# Substitutions in a nanobody against an anti-sigma regulatory factor

The target is an anti-sigma regulatory factor (Ser/Thr protein kinase) from Streptosporangiaceae. Its site comprises a strand near the N-terminus and one face of the helix that follows. All structures and outcomes here are computed predictions, and none has been measured experimentally.

Target sequence: MPSWRMSRYFLGRPASVTEARRFVTVFLGGWPIVPTAELIVSELSTNAIRHSASGRFGGRFAVSIQAEPDRVWLGVVDQGGPHVPAVMHDCAHLDEHDDESGRGLLLVSCLADSWGVSGDVAGRTVWALLKVTPTLAAPATAPVTAMLGVASCR

Starting nanobody: QVQLQESGGGVVGPGGSLRLACAFSGRTFSTYVVAWFRQTPGEERDFVAAINSDGSKTSYGDFVEGRFTITRDNAKNTVNLQMNFLKPEDTADYYCAAFAYGGEFNALEYWGQGTQVTVSS

The predicted pose of the binder on its target:
Amino acid sequence: MPSWRMSRYFLGRPASVTEARRFVTVFLGGWPIVPTAELIVSELSTNAIRHSASGRFGGRFAVSIQAEPDRVWLGVVDQGGPHVPAVMHDCAHLDEHDDESGRGLLLVSCLADSWGVSGDVAGRTVWALLKVTPTLAAPATAPVTAMLGVASCR
Amino acid sequence: QVQLQESGGGVVGPGGSLRLACAFSGRTFSTYVVAWFRQTPGEERDFVAAINSDGSKTSYGDFVEGRFTITRDNAKNTVNLQMNFLKPEDTADYYCAAFAYGGEFNALEYWGQGTQVTVSS
């Protein structure tokens, strides 16, 4: 299947989260999953900055996009560290502990069709898969014979 | 059938300016996102700038720091990269690339052959 891939580095600083969202929006702007993709890349980039070596002086993270006709893969590659990305499964037992990385990954787990983590203390990739189906704009009375992508999540 | 051709590279002194152009031949230029990358020998390609299909949104690499401007002209099927205040660190091969998207159901990627920019001290 035809596809394209795109990856770039960002400095590991808070301002880069906004630029990561712009990067995703520029490349995925015609896709109905753009609002979801923005939220996901924002959470993953924030986690890389706050919870890995990517946020240290001189640190960087990468954002990767792989687009296929019916799906998009988003990945954030960080420079590792002792913190292992994990989802907080049950907020009822947090004992007022505030782990922002776990709350962000919970959001990712709810929004993505699948997600995962690869790598180790030397560097990790946290990724999300968004499945898409091209949406036809249905006319009030007549069938549409051509398909056109429509960016609409809600 | 899509082809991209870069032009406008050359040699310039520090603080100088160059304007790169990317000419797109093929159908449906207005449906493509276009981006510029650069590469120095022995390094991975580095993202410079991107512009979406109607030109309403842009993204720039960190090292650009406001010095470069990407624009497109869908009537002429061209994308330009205006590069100002050039530094020796900007010396690289510059590539344009196009990424098809949206209502076509296929993700397609095309690359130009590159144009050399040299900022000599």
């Amino acid at each position: 299947m035809p596809s394209w891939r795109m990856s770039r580095y960002f400095l590991g600083r808070p301002a880069s989260v906004t630029e990561a969202r712009r990067f995703v929006t520029v490349f995925l702007g015609g896709w109905p999953i753009v609002p979801t993709a923005e939220l996901i890349v924002s959470e993953l980039s924030t986690n890389a900055i706050r919870h890995s070596a990517s946020g240290r002086f001189g640190g960087r993270f990468a954002v990767s996009i792989q687009a296929e006709p019916d799906r998009v893969w988003l990945g954030v590659v960080d420079q590792g560290g002792p913190h292992v990305p994990a989802v907080m499964h049950d907020c009822a037992h947090l004992d007022e502990h505030d782990d922002e990385s776990g709350r962000g990954l919970l959001l990712v787990s709810c929004l993505a069709d699948s997600w995962g983590v690869s790598g180790d203390v030397a560097g990790r990739t946290v990724w999300a898969l968004l499945k898409v189906t091209p949406t036809l704009a249905a006319p009030a009375t007549a069938p549409v014979t051509a398909m056109l992508g429509v960016a609409s999540c809600r | 059938q899509v082809q991209l051709q870069e032009s406008g590279g050359g040699v310039v002194g520090p603080g100088g300016s160059l304007r790169l152009a990317c000419a797109f031949s093929g159908r449906t230029f207005s449906t493509y996102v276009v981006a510029w990358f650069r590469q120095t020998p022995g390094e991975e390609r580095d993202f410079v700038a991107a512009i979406n299909s109607d030109g309403s949104k842009t993204s720039y690499g960190d090292f650009v720091e406001g010095r470069f401007t990407i624009t497109r002209d869908n009537a002429k099927n061209t994308v330009n990269l205006q590069m100002n205040f050039l530094k020796p660190e900007d010396t690289a091969d510059y590539y344009c690339a196009a990424f098809a998207y949206g209502g076509e159901f296929n993700a397609l990627e095309y690359w130009g052959q590159g144009t050399q920019v040299t900022v000599s001290s």

Numbering is sequential along each chain rather than following an antibody scheme. The target strand presents W4, M6 and R8, and the helix presents F23, V26 and F27. Initially, nanobody V33, F37, F47, A50 and F99 cover much of this largely hydrophobic surface, while S59 and Y60 make polar contacts beside it. Each step modifies the best design so far, called the parent.

## Step 1: S59T and E109R

Together, S59T in CDR2 and E109R in CDR3 make the modelled interaction much weaker. S59 hydrogen-bonds to target R8 and E19; threonine keeps R8 but trades E19 for contact with R22 and V26. R109 gains packing against target W4 and a hydrogen bond to the R5 backbone, while framework F47 loses target F23. Neither substitution can be blamed individually.

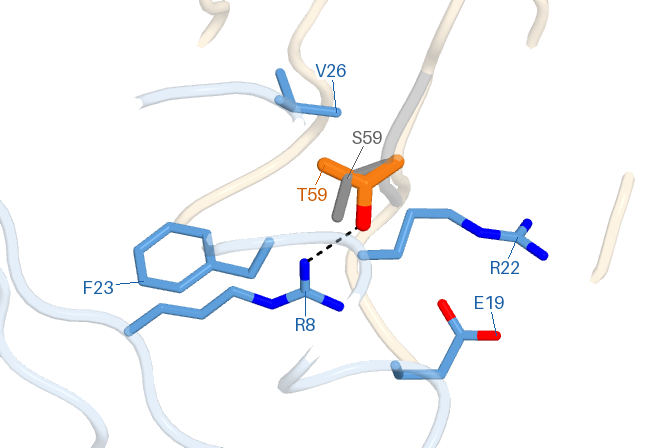
S59T near target R8, E19, R22 and V26, with the old side chain gray, the new one orange and target residues blue. The close-ups each come from a single predicted structure, whose polar contacts are dashed; only those that persist from model to model count as bonds in the text.

## Step 2: F99R and F105M

The CDR3 pair F99R and F105M is predicted to be strongly deleterious. F99 rests against target W4, M6 and F27, whereas F105 only grazes P69. The variant cannot be placed reliably on the target. A charge in that hydrophobic patch is a plausible cause, although the methionine may contribute.

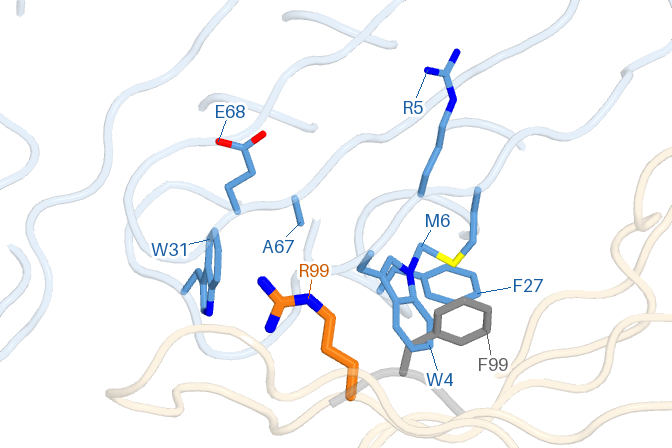
F99R with target W4, M6 and F27.

## Step 3: N106D

N106D in CDR3 ranks far lower than the parent. The asparagine only brushes target P2, and the aspartate has no persistent contact. The nanobody shifts, losing the contact of N52 with target V26 and gaining a salt bridge from framework D62 to target R8. The local contacts do not explain so large a penalty.

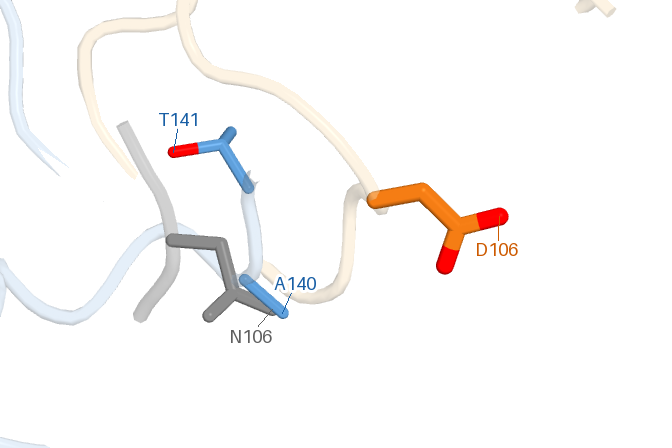
N106D near target A140 and T141, with the old nanobody overlaid on the new pose.

## Step 4: V33P

V33P in CDR1 is predicted to be neutral and is not retained. Valine touches target V26 and F27, while proline, also small and nonpolar, keeps only F27. Target R8 exchanges its hydrogen bond with S59 for a salt bridge with D62.

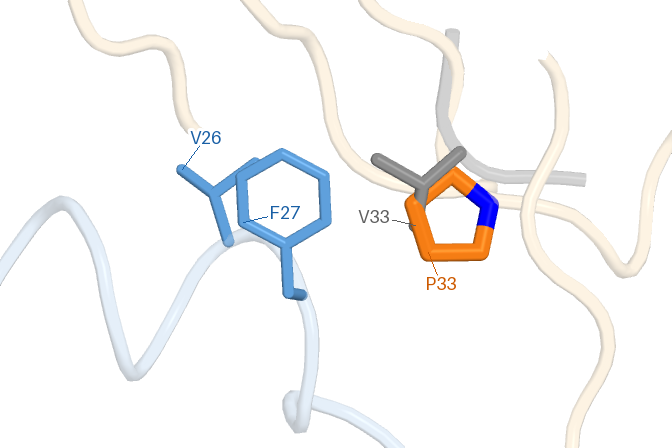
V33P with target V26 and F27.

## Step 5: F99L

With F99L, the modelled interaction gets weaker. Leucine still reaches target W4, M6 and F27, and target R8 switches partners as in the neutral step 4. The contacts therefore offer no clear explanation, though leucine's shape may fit this patch less well.

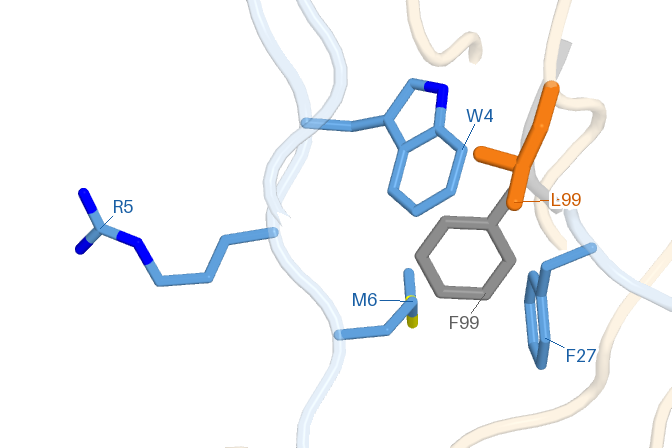
F99L with target W4, M6 and F27.

## Step 6: A107L

The CDR3 substitution A107L ranks far lower. Alanine makes only glancing contact with target P2, yet leucine leaves the complex without a dependable pose. The larger side chain may crowd the interface or disturb the loop.

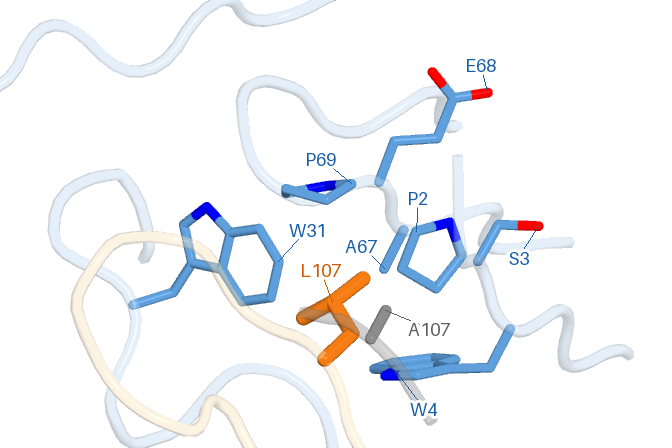
A107L near target P2, S3 and W4.

## Step 7: A100V and N106D

Combining A100V and N106D in CDR3 greatly weakens the modelled interaction. The backbone hydrogen bond from A100 to target W4 gives way to marginal contact, and residue 106 still just skims P2. Since N106D is strongly deleterious alone, the cost of valine is uncertain.

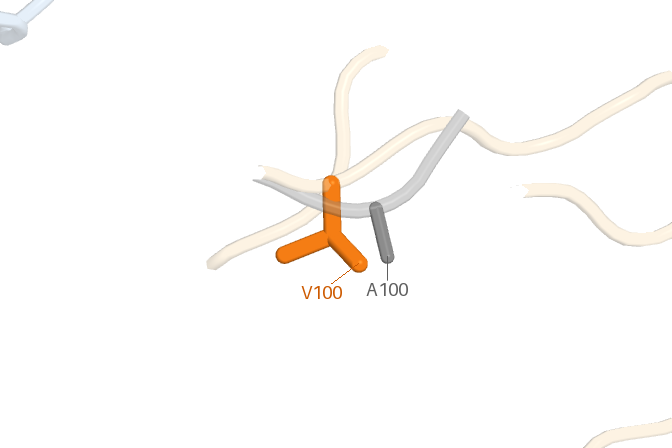
A100V, with no target residue close enough to be drawn.

## Step 8: Y101R and L108Y

The CDR3 substitutions Y101R and L108Y are predicted to be beneficial, and this design becomes the parent. Y101 lies against target G29 and G30, whereas arginine meets W31, an aromatic ring that can suit its long chain and flat, charged tip. Residue 108 exchanges packing with target P2 for a light touch on W4, and the salt bridge from D62 to target R8 forms. The gain belongs to the pair.

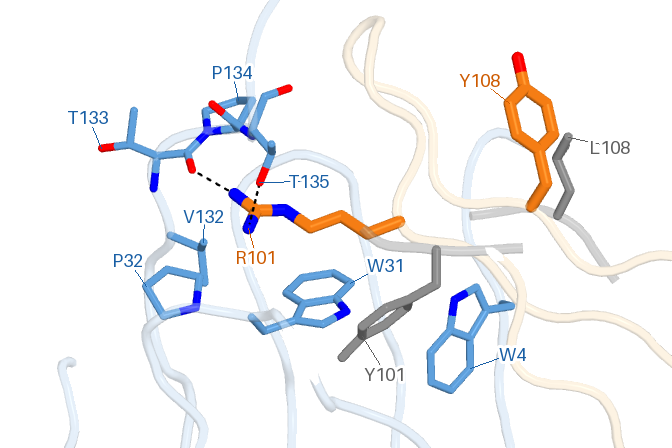
Y101R and L108Y with target W4, W31 and P134.

## Step 9: S59D and Y108T

A much lower rank follows S59D with Y108T, and no trustworthy pose emerges. In the parent, S59 sits against target V26 and Y108 grazes W4. Aspartate may be poorly accommodated beside the nonpolar valine, but the loss of the tyrosine ring could also matter.

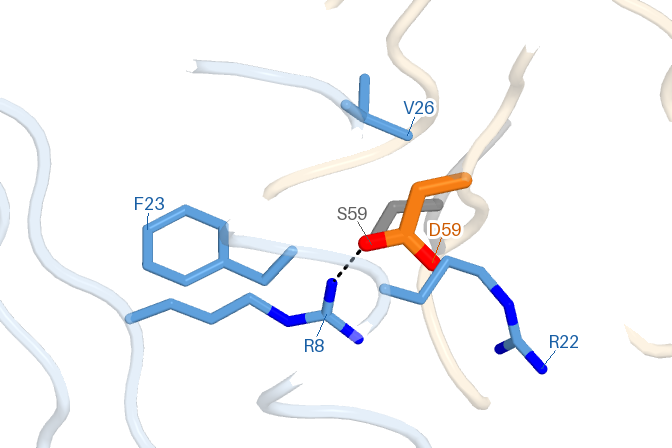
S59D near target R8, R22, F23 and V26.

## Step 10: F99D

F99D is predicted to be strongly deleterious. Phenylalanine's contacts with target W4, M6 and F27 are replaced by no well-defined arrangement. This single substitution suggests that the patch cannot compensate for removing a carboxylate from water.

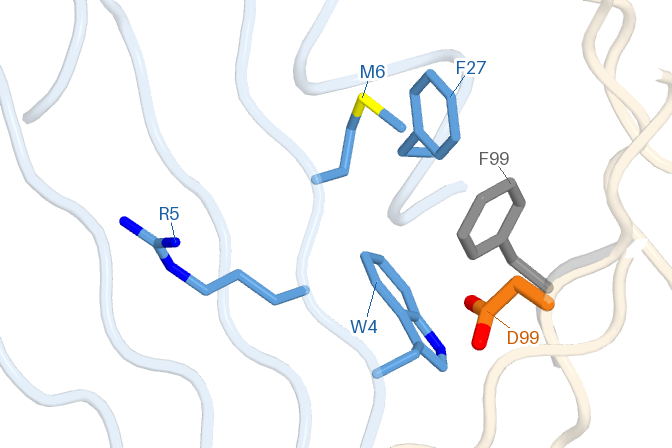
F99D overlaid on the parent's pose, with target W4, M6 and F27.

## Step 11: R101K and A107Y

The modelled interaction weakens when R101K accompanies A107Y. Lysine keeps the positive charge but only brushes target G29, G30 and W31. Y107 spreads across target S3, W4, A67, E68 and P69, yet loses alanine's backbone hydrogen bond with S3. Either loss may outweigh the broader contact.

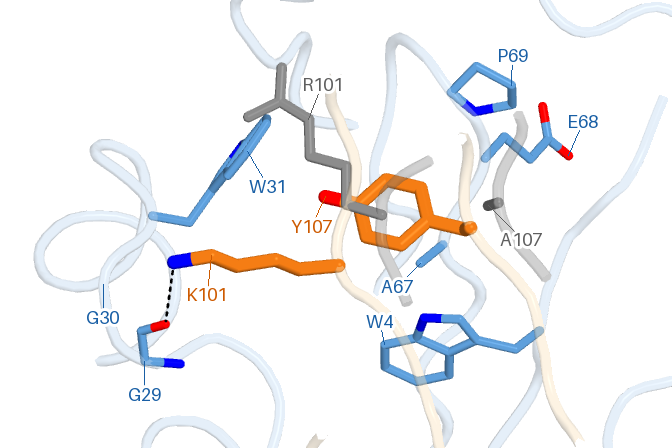
A107Y and R101K with target W4, W31, E68 and P69.

## Step 12: F99Y and F105Y

F99Y with F105Y leaves the rank essentially unchanged, so the parent stays. Y99 preserves the contacts with target W4, M6 and F27, consistent with the ring being retained. Residue 105 moves from target P134 to faint contact with P2. The added hydroxyls bring no net advantage.

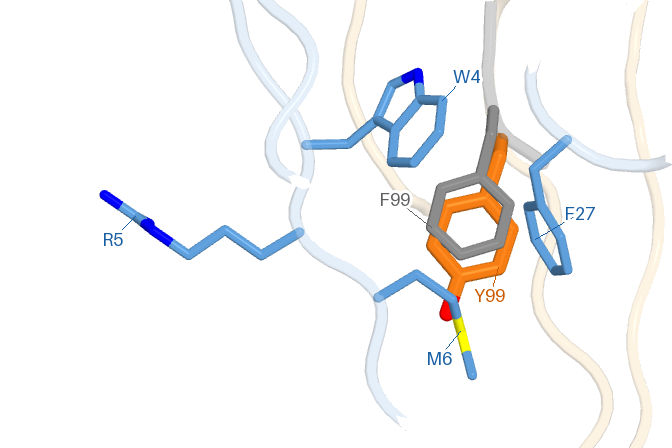
F99Y with target W4, M6 and F27.

## Step 13: N52L and R101N

N52L in CDR2, combined with R101N, ranks far lower and yields no reliable complex. In the parent, N52 contacts target V26 and R101 contacts W31. Leucine might seem a natural partner for valine, but its effect cannot be separated from shortening residue 101.

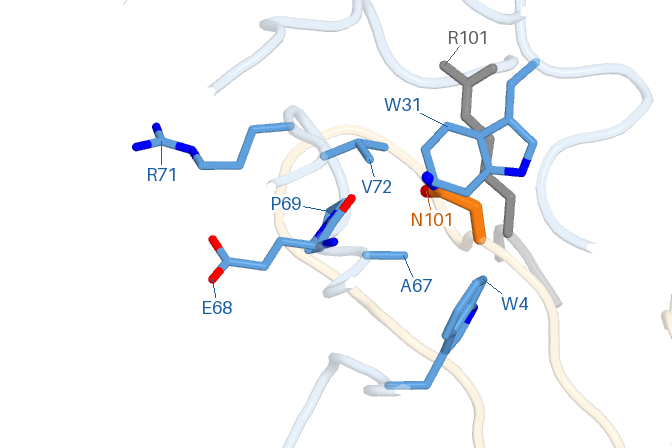
R101N overlaid on the parent's pose, near target W4, W31 and P69.

## Step 14: F99R and F105Y

Pairing F99R with F105Y makes the modelled interaction much weaker. The parent's phenylalanines contact target W4, M6 and F27, and target P134, respectively; the variant's placement is uncertain. Because F105Y is tolerated alongside F99Y in step 12, arginine at 99 is the likelier cause.

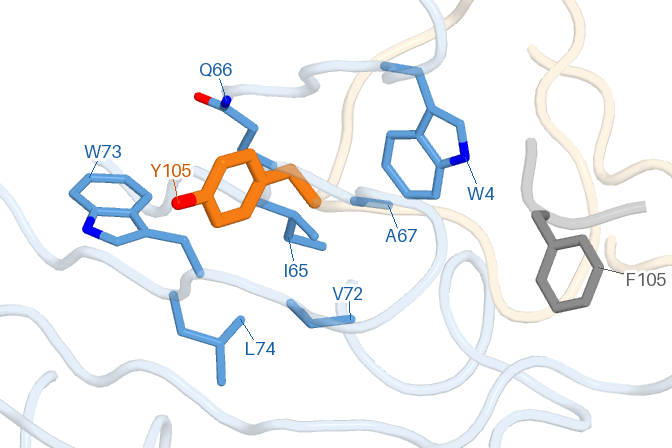
F105Y overlaid on the parent's pose, near target W4, A67 and V72.

## Step 15: K57L

K57L in CDR2 strengthens the modelled interaction and is carried forward. Lysine only skims target T25 and V26, whereas leucine settles against T25. A nonpolar side chain probably suits this helix face, which also carries the positive charge of R22. Nanobody G103 gains a backbone hydrogen bond with target P69, and the design improves despite losing the salt bridge from D62 to target R8.

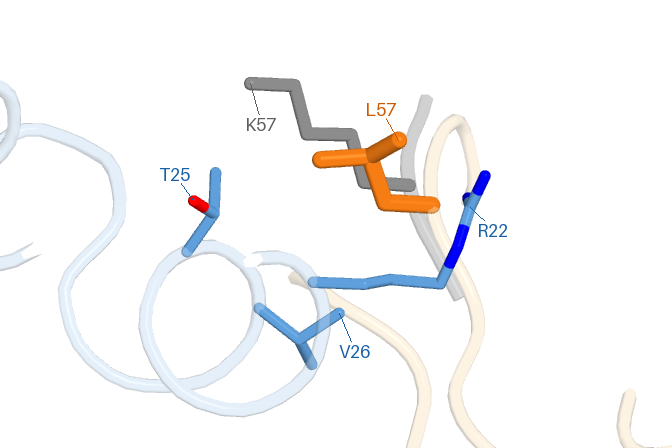
K57L with target R22, T25 and V26.

## Step 16: V33P and F99I

V33P together with F99I ranks higher and provides the new parent. P33 keeps target F27 but releases V26, while I99 keeps W4 and M6 but releases F27. The D62 salt bridge returns, although hydrogen bonds from S59, A100 and G103 to the target disappear.

The compact side chains may fit the surface better together, but the contacts do not establish this. V33P alone is neutral in an earlier parent, and F99I is never tested alone.

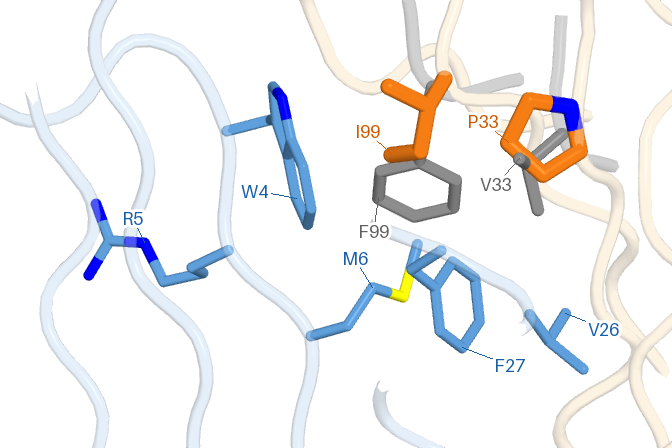
F99I and V33P with target W4, M6, V26 and F27.

## Step 17: P33D and I99P

The pair P33D and I99P is predicted to be strongly deleterious, with no credible pose. Aspartate puts a charge where proline meets target F27. Proline at 99 removes the side chain that covers target W4 and M6 and constrains the backbone. Either could disrupt the interface.

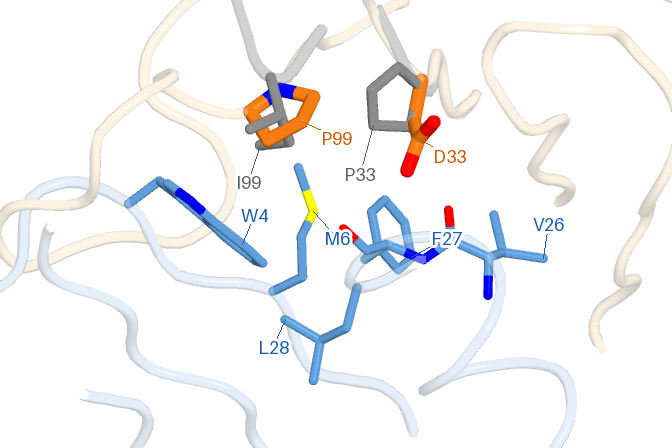
I99P and P33D overlaid on the parent's pose, with target W4, M6 and F27.

## The resulting design

The best design comes from step 16 and carries V33P, K57L, F99I, Y101R and L108Y. It ranks far higher than the starting nanobody, and its interface is predicted with confidence.

Final nanobody: QVQLQESGGGVVGPGGSLRLACAFSGRTFSTYPVAWFRQTPGEERDFVAAINSDGSLTSYGDFVEGRFTITRDNAKNTVNLQMNFLKPEDTADYYCAAIARGGEFNAYEYWGQGTQVTVSS

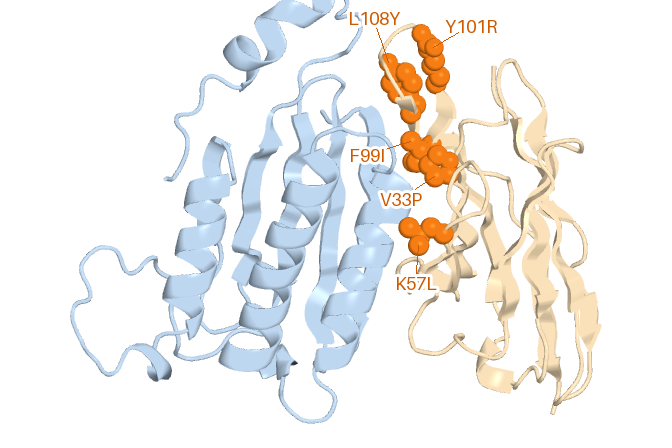
The final complex, with the target pale blue, the nanobody pale orange and side chains that differ from the start as orange spheres.

## What the target wants from a binder

The predictions favor a hydrophobic center. Nanobody P33, A35 and A50 surround target F27, I99 and F37 cover M6, and F47 meets F23 and R8. Position 99, which also touches target W4, accepts phenylalanine, or isoleucine or tyrosine in the combinations tested. Shape appears to matter, since leucine ranks lower. Along the target helix, leucine is preferred to lysine at 57 and finally contacts R22, T25 and V26.

Polar contacts border this center. The backbones of nanobody T58 and Y60 hydrogen-bond to target R22 and R8. D62 forms salt bridges with target R8 and R13, although the R8 bridge also occurs in lower-ranking designs. Nanobody E109 contacts target W4 and the R5 backbone. R101 and Y108 are favored as a pair, though R101 is not among the final contacts.

The predictions argue against charge at 99, aspartate at 106 and leucine at 107. With less certainty, because the substitutions come in pairs, they also favor keeping serine at 59 and avoiding aspartate at 33, proline at 99 and tyrosine at 107.